# Minibinder variants against a fungal stress-response A/B barrel domain-containing protein

Target, stress-response A/B barrel domain-containing protein: MSQNYVHRVTLFKIPKVEDQEALLAKYKVAQKEALKNGKPYIVAVDAGQTKEDARNQGYTVCAKSTFASMEDFEYYDKTCEAHKKIRAFAASVNQGSMMVFFRSVVLPEAA

Starting minibinder: GEEERQVRLYHELQARIKELSDRGDYAEAYELAMSPEYKRAQQYWLRDYARRHGPASVAGVAQ

Computed backbone of the complex, before any changes:
């Protein structure tokens, strides 16, 4: 019975700029295209190329997704066709990735 | 040489991954993208790319 937002943050090491841009284009439409029971379910999607910084460890793209529940996060993670498309492309172009997810302790409770 | 063969293989496999993805076979596309054969070819391509564009363009450090 969680009522807090769940955030997913993924970082990718994608060396070729045009591959970075292609991945970002997929994230740009992900909120609209990702459906659960025929309806959009992702609360928010954002993504961008990382800025130059000695601490970025080679990560070049960051994506953040927000879900209303752990159930929706798990659906995105394991079932969602739009995400499977993103995952397959990212796998083909990245040299490494990391993903973390967490419940928000700052934002108001999800509806 | 071997490097040239692996770079060519990289492009061939990347095209196949795209073909699978375009027809909605995302599980197969993912499996191929994670395959040892593709990962090895990708390493050769990355090394070739770095040689042509310099080290800074590869490690995720923007110029």

All structures and effects on binding were computed rather than measured, with each call resting on how a predicted interface was rated.

## Candidate 1

The first candidate combined A33→L in binder helix 2 with V61→A in the C-terminal loop. The starting design, the initial baseline, had no reliable placement on the target, so neither residue had assignable contacts. Predicted effect on the binder's hold: looser. The variant could not be placed either, leaving the decline unexplained, and both mutations were dropped.

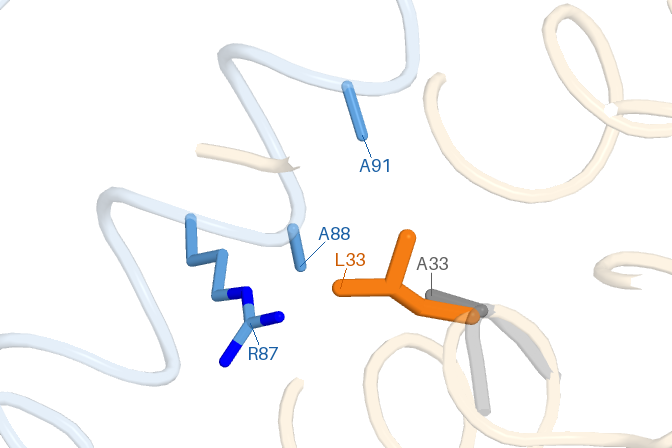
A33→L near target R87, A88 and A91, with the old binder overlaid on the new pose (old side chain gray, new orange, target residues blue). Dashes in these pictures mark polar contacts in a single prediction; only those that persist from model to model count as bonds in the text.

## Candidate 2

Y49→F removed a hydroxyl from a binder helix 3 residue whose partners were unknown. With this mutation present, the hold was predicted to loosen. The binding mode remained uncertain and offered no explanation. Y49 stayed.

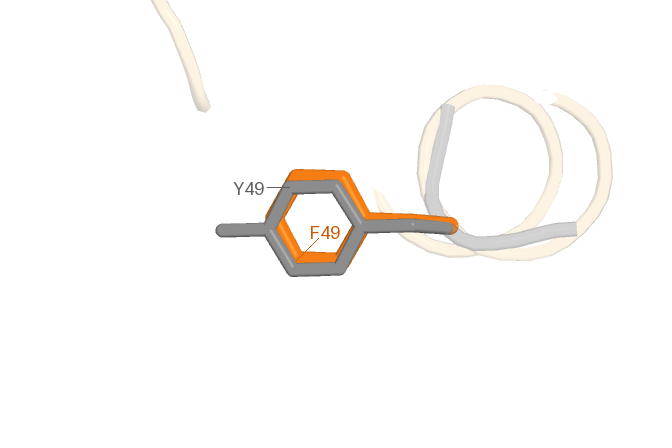
Y49→F, with the old binder overlaid on the new pose and no target residue close enough to draw.

## Candidate 3

Q14→Y replaced a helix 1 glutamine that had no assignable contacts. With it in place, the target was predicted to be engaged far better than by the baseline. The binder now took a defined position, with Y14 lightly touching target D19, F89, S92 and V93. An aromatic ring probably suited this partly hydrophobic patch better than a flexible amide. This became the baseline.

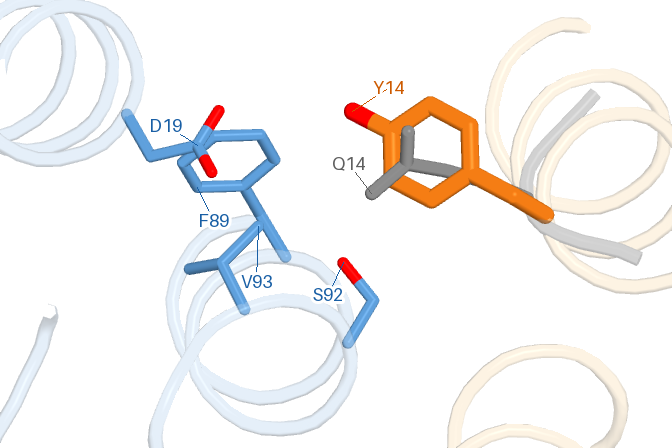
Q14→Y beside target D19, F89, S92 and V93.

## Candidate 4

A29→M in helix 2 was paired with K39→R in helix 3. Binder A29 had grazed target A88, and K39 had hydrogen-bonded to the backbone of target A91. In the computational screen, the pair was predicted to weaken binding greatly. The binder lost its defined position. Extra bulk at either site could have been responsible, and neither mutation was kept.

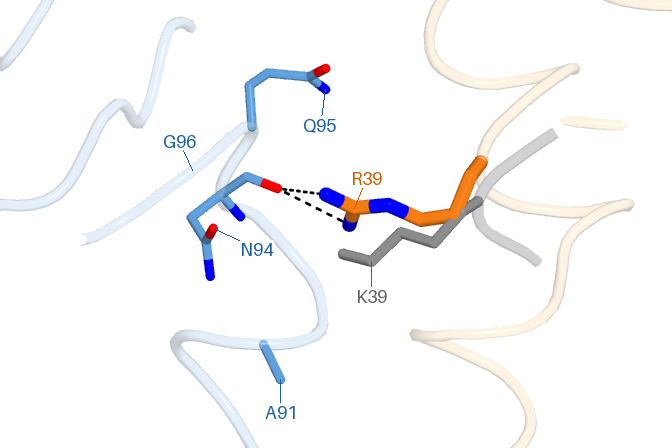
K39→R beside target A91, N94, Q95 and G96.

## Candidate 5

Y14→G removed the ring lying by target D19, F89, S92 and V93, while A29→T put a branched side chain next to target A88. Once both were in the sequence, predicted affinity was far lower. No dependable pose remained. Loss of the ring, crowding by threonine or both may have contributed, and the pair was discarded.

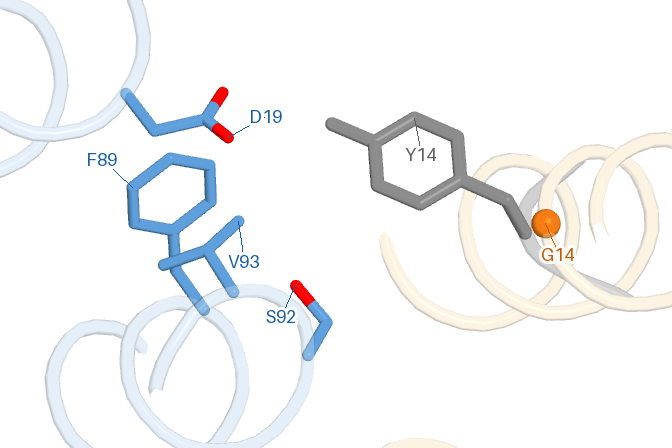
Y14→G beside target D19, F89, S92 and V93.

## Candidate 6

The change was G60→S, at a binder loop residue that had brushed target K13 and G58. Predicted effect on the hold: neither appreciably tighter nor looser. S60 instead grazed target Q57, and binder V61 settled against target Q95. The loop seemed to exchange contacts without net benefit, so G60 stayed.

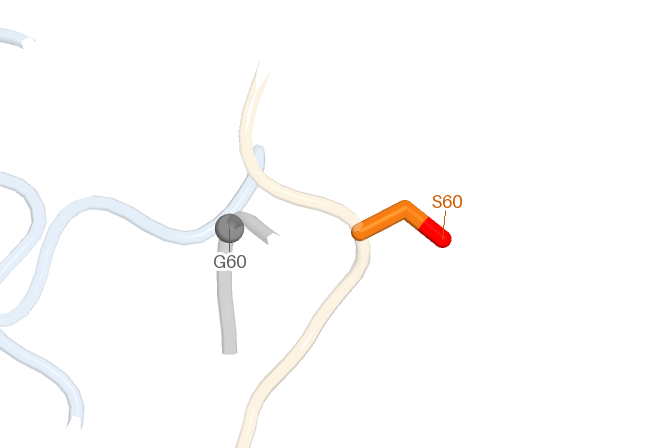
G60→S, with the old binder overlaid on the new pose and no target residue within drawing range.

## Candidate 7

Y14→G alone removed the side chain that met target D19, F89, S92 and V93. With glycine there, the hold was expected to loosen sharply. The binder again could not be placed reliably, so this mutation was enough to account for candidate 5. The ring's light contacts apparently helped seat the binder, and glycine may also have destabilized helix 1. Y14 was retained.

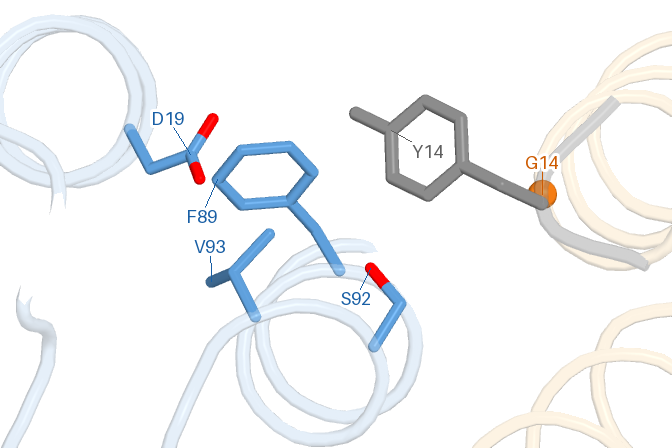
Y14→G near target D19, F89, S92 and V93, with the variant overlaid on the earlier pose.

## Candidate 8

A59→S added a hydroxyl to a binder loop residue in light contact with target I14, P15 and T60. With it in place, the modelled target was engaged about as well as by the baseline. S59 kept those neighbors and grazed target Q20, while binder Q42 lost its hydrogen bond to target Q95. The hydroxyl apparently found no useful partner, and the baseline stood.

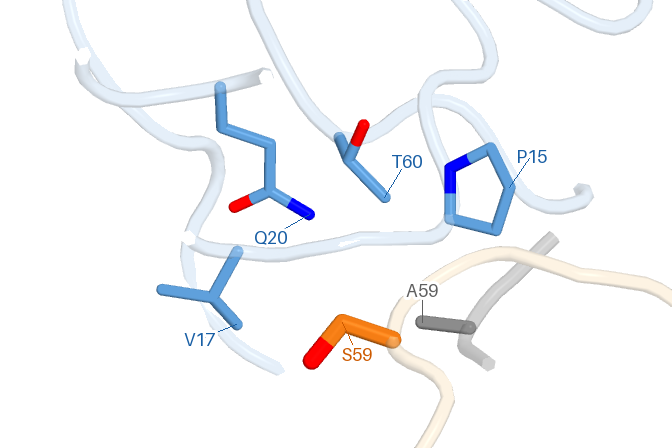
A59→S beside target P15, V17, Q20 and T60.

## Candidate 9

A29→M alone lengthened the helix 2 side chain that skimmed target A88. The screen predicted much weaker binding. The pose became uncertain, as in candidate 4, but this time without K39→R. Methionine was probably too large for the gap between helix 2 and the target helix. A29 stayed.

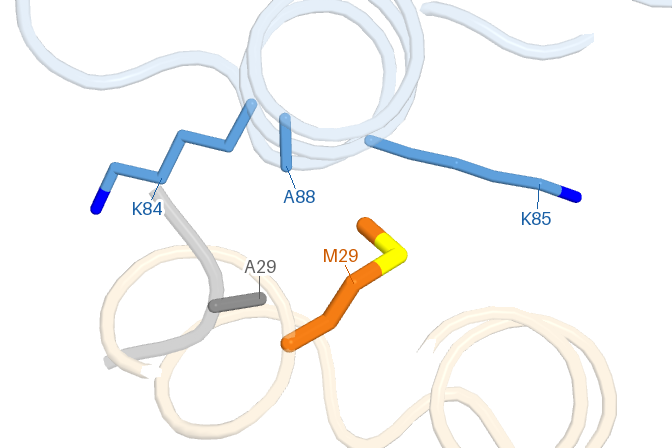
A29→M beside target K84, K85 and A88.

## Candidate 10

S57→A removed a hydroxyl from a binder loop residue that just reached target P15. Once alanine was in the sequence, computed affinity was higher. A57 lightly touched target P15 and K16. A nonpolar side chain may have sat more comfortably by the proline, although such faint contacts explained little. This became the baseline.

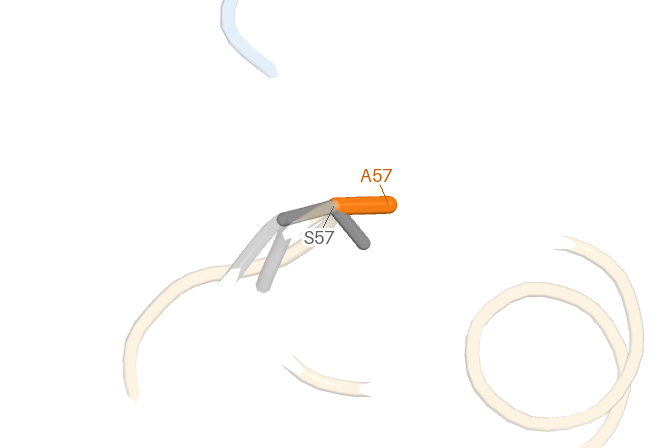
S57→A, with no target residue near enough to be shown.

## Candidate 11

The changes were D25→E in a loop and Q42→N in helix 3. Binder D25 had no persistent target contact, whereas Q42 hydrogen-bonded to target Q95 and the backbone of target S92. Predicted effect on the hold: far looser.

E25 still found no partner. N42 kept the Q95 bond but lost S92, and binder K39 lost its bond to the target A91 backbone. The shorter amide may have shifted helix 3, though the mutations were not separated. Both were dropped.

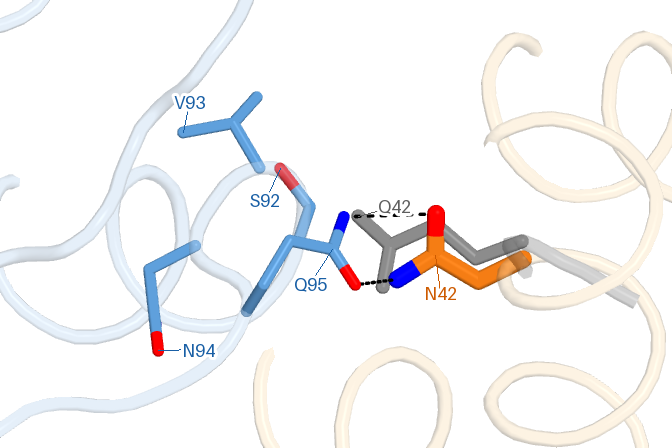
Q42→N beside target S92, V93, N94 and Q95.

## Candidate 12

Q42→R put a long, charged side chain in place of the amide bonded to target S92 and Q95. With arginine present, the hold was predicted to loosen greatly.

R42 bonded to the backbone of target A91, S92 and N94 and rested against Q95. Binder Y14 gained a hydrogen bond to target D19 and closer contact with V93. Despite these additions, binder K39 again lost its A91 bond, suggesting that arginine displaced a more valuable interaction. Q42 was kept.

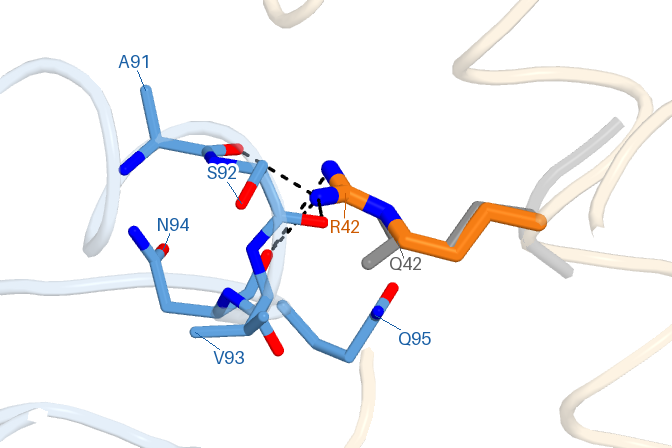
Q42→R beside target A91, S92, V93, N94 and Q95.

## Candidate 13

A59→F enlarged the binder loop residue that now grazed target P15 and T60. With it in place, predicted engagement roughly matched the baseline. F59 lay against P15 and formed a main-chain hydrogen bond with it. The cost of ordering the loop may have offset these contacts, and the mutation was not carried forward.

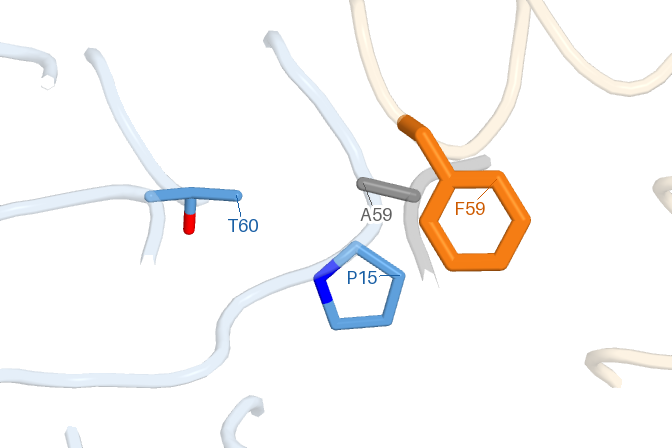
A59→F beside target P15 and T60.

## Candidate 14

Q42→Y introduced a ring where glutamine had bonded to target Q95 and the S92 backbone. In the screen, binding was predicted to remain about the same. Y42 leaned on target V93 and hydrogen-bonded to its backbone. Unlike asparagine and arginine, tyrosine spared the bond from binder K39 to target A91, which may explain the tolerance. The baseline kept Q42.

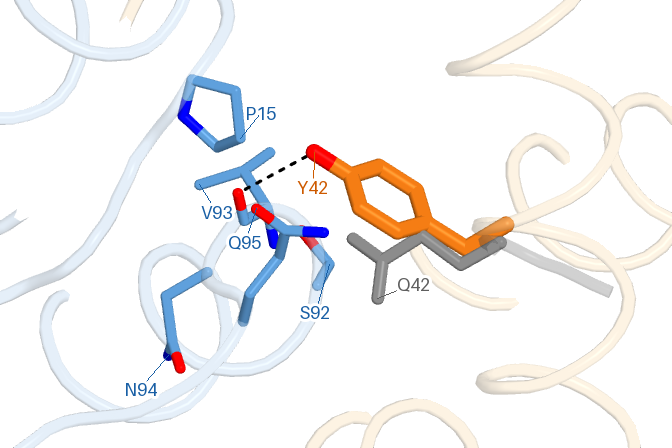
Q42→Y beside target P15, S92, V93, N94 and Q95.

## Candidate 15

A27→D added a negative charge at a helix 2 position with no lasting target contact. Once aspartate was in the sequence, predicted affinity rose. D27 nestled against target K84 and formed salt bridges with K84 and R87. The carboxylate likely complemented a basic patch that alanine had left unused. This became the baseline.

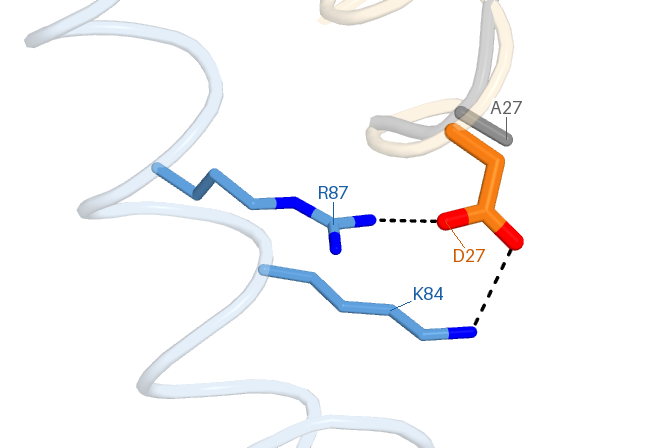
A27→D beside target K84 and R87.

## Candidate 16

The changes were W45→Y in helix 3 and A59→L in the loop. Binder W45 had rested on target K16, and A59 had brushed target P15 and Q20. Predicted effect on the hold: tighter.

Y45 hydrogen-bonded to K16, while L59 contacted target V17 and made a main-chain bond with P15. F59 had made that bond without benefit, so the K16 bond or the hydrophobic V17 contact seemed likelier causes, though neither mutation was isolated. Both entered the baseline.

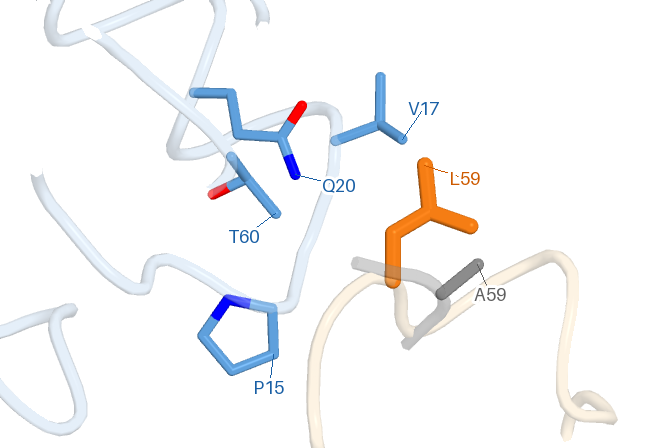
A59→L beside target P15, V17, Q20 and T60.

## Candidate 17

Q43→F replaced a helix 3 amide that hydrogen-bonded to target Q95. With phenylalanine present, the hold was expected to stay much the same. F43 made no consistent target contact. The lost bond appeared dispensable, perhaps because binder Q42 also engaged Q95. Q43 remained.

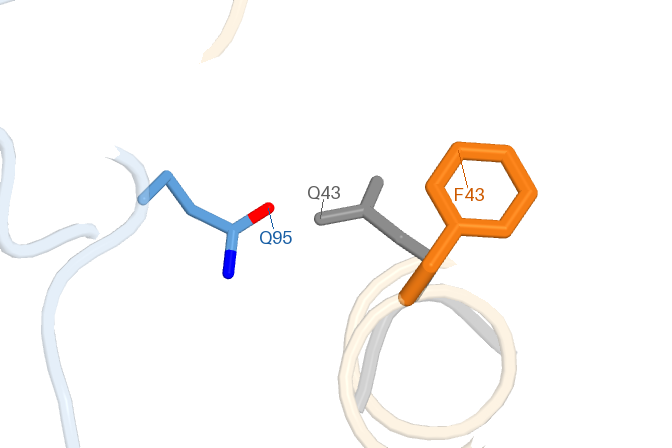
Q43→F beside target Q95.

## Candidate 18

Y38→F removed the hydroxyl from a helix 3 residue that lay against target S92 and bonded to its backbone. With it in place, the target was predicted to be engaged about as well as by the baseline. F38 kept the ring contact without the bond, and binder Q42 lost a bond to the target N94 backbone. The ring seemed to matter more than the hydroxyl. Y38 stayed.

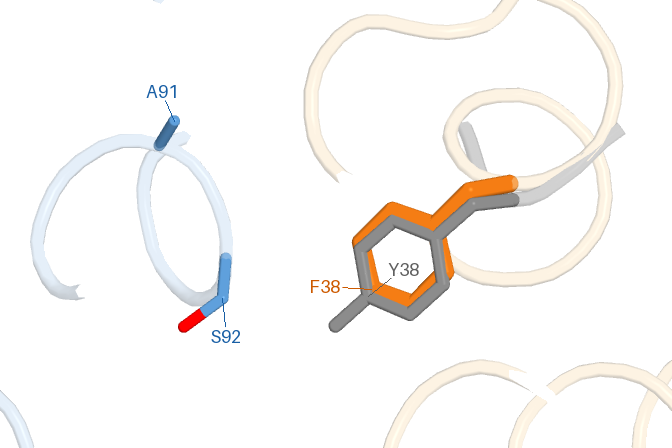
Y38→F beside target A91 and S92.

## Candidate 19

K39→V and Y45→W both altered helix 3. Binder K39 had hydrogen-bonded to the backbone of target A91 and N94, and Y45 to target K16. Once both mutations were in the sequence, computed affinity was lower.

V39 had no stable partner, W45 lay against K16 without a hydrogen bond, and binder Q43 lost its bond to target Q95. The missing polar contacts probably caused the decline, but each mutation's share was unresolved. Neither was kept.

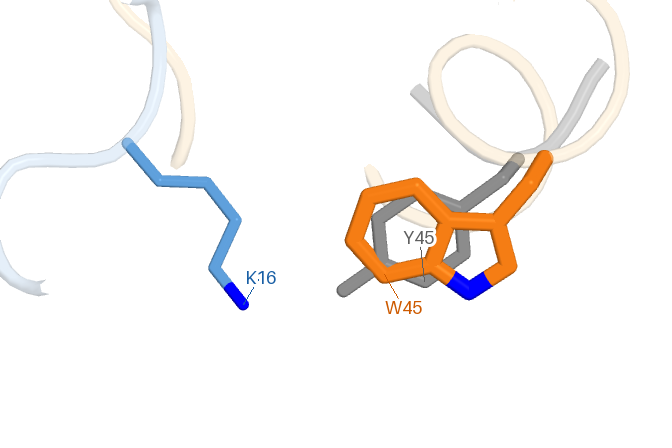
Y45→W beside target K16.

## Final design and target preferences

Candidate 16 was the best overall, carrying Q14→Y, A27→D, W45→Y, S57→A and A59→L. It was predicted to bind far better than the start, with a confidently modelled interface.

Final sequence: GEEERQVRLYHELYARIKELSDRGDYDEAYELAMSPEYKRAQQYYLRDYARRHGPAAVLGVAQ

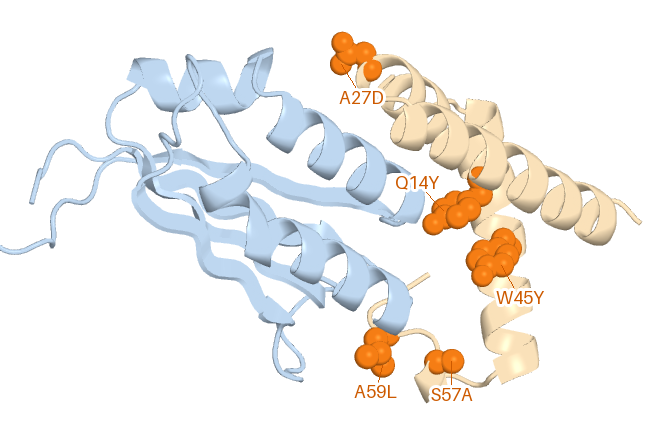
The final complex, with the target pale blue, the binder pale orange and side chains that differ from the start as orange spheres.

Along the target helix spanning K84 to V93, the predictions favored tyrosine at binder position 14, a small residue at 29 and aspartate at 27, facing target K84 and R87. Binder I17, Y26, Y30, A33, M34 and Y38 completed this surface, with phenylalanine serving about equally at 38.

Around target A91 to Q95, they favored binder K39 bonding to the backbone, alongside glutamine or tyrosine at 42. At target P15 to V17, they favored alanine at binder position 57 and the pairing of Y45 with L59, supported by contacts from L46, Y49, V58 and V61.

The predictions argued against glycine at binder position 14, methionine at 29, arginine at 42 and, on less certain structural grounds, phenylalanine at 49. Variants that lost the bond from binder K39 to target A91 consistently fared worse, even when other contacts were gained.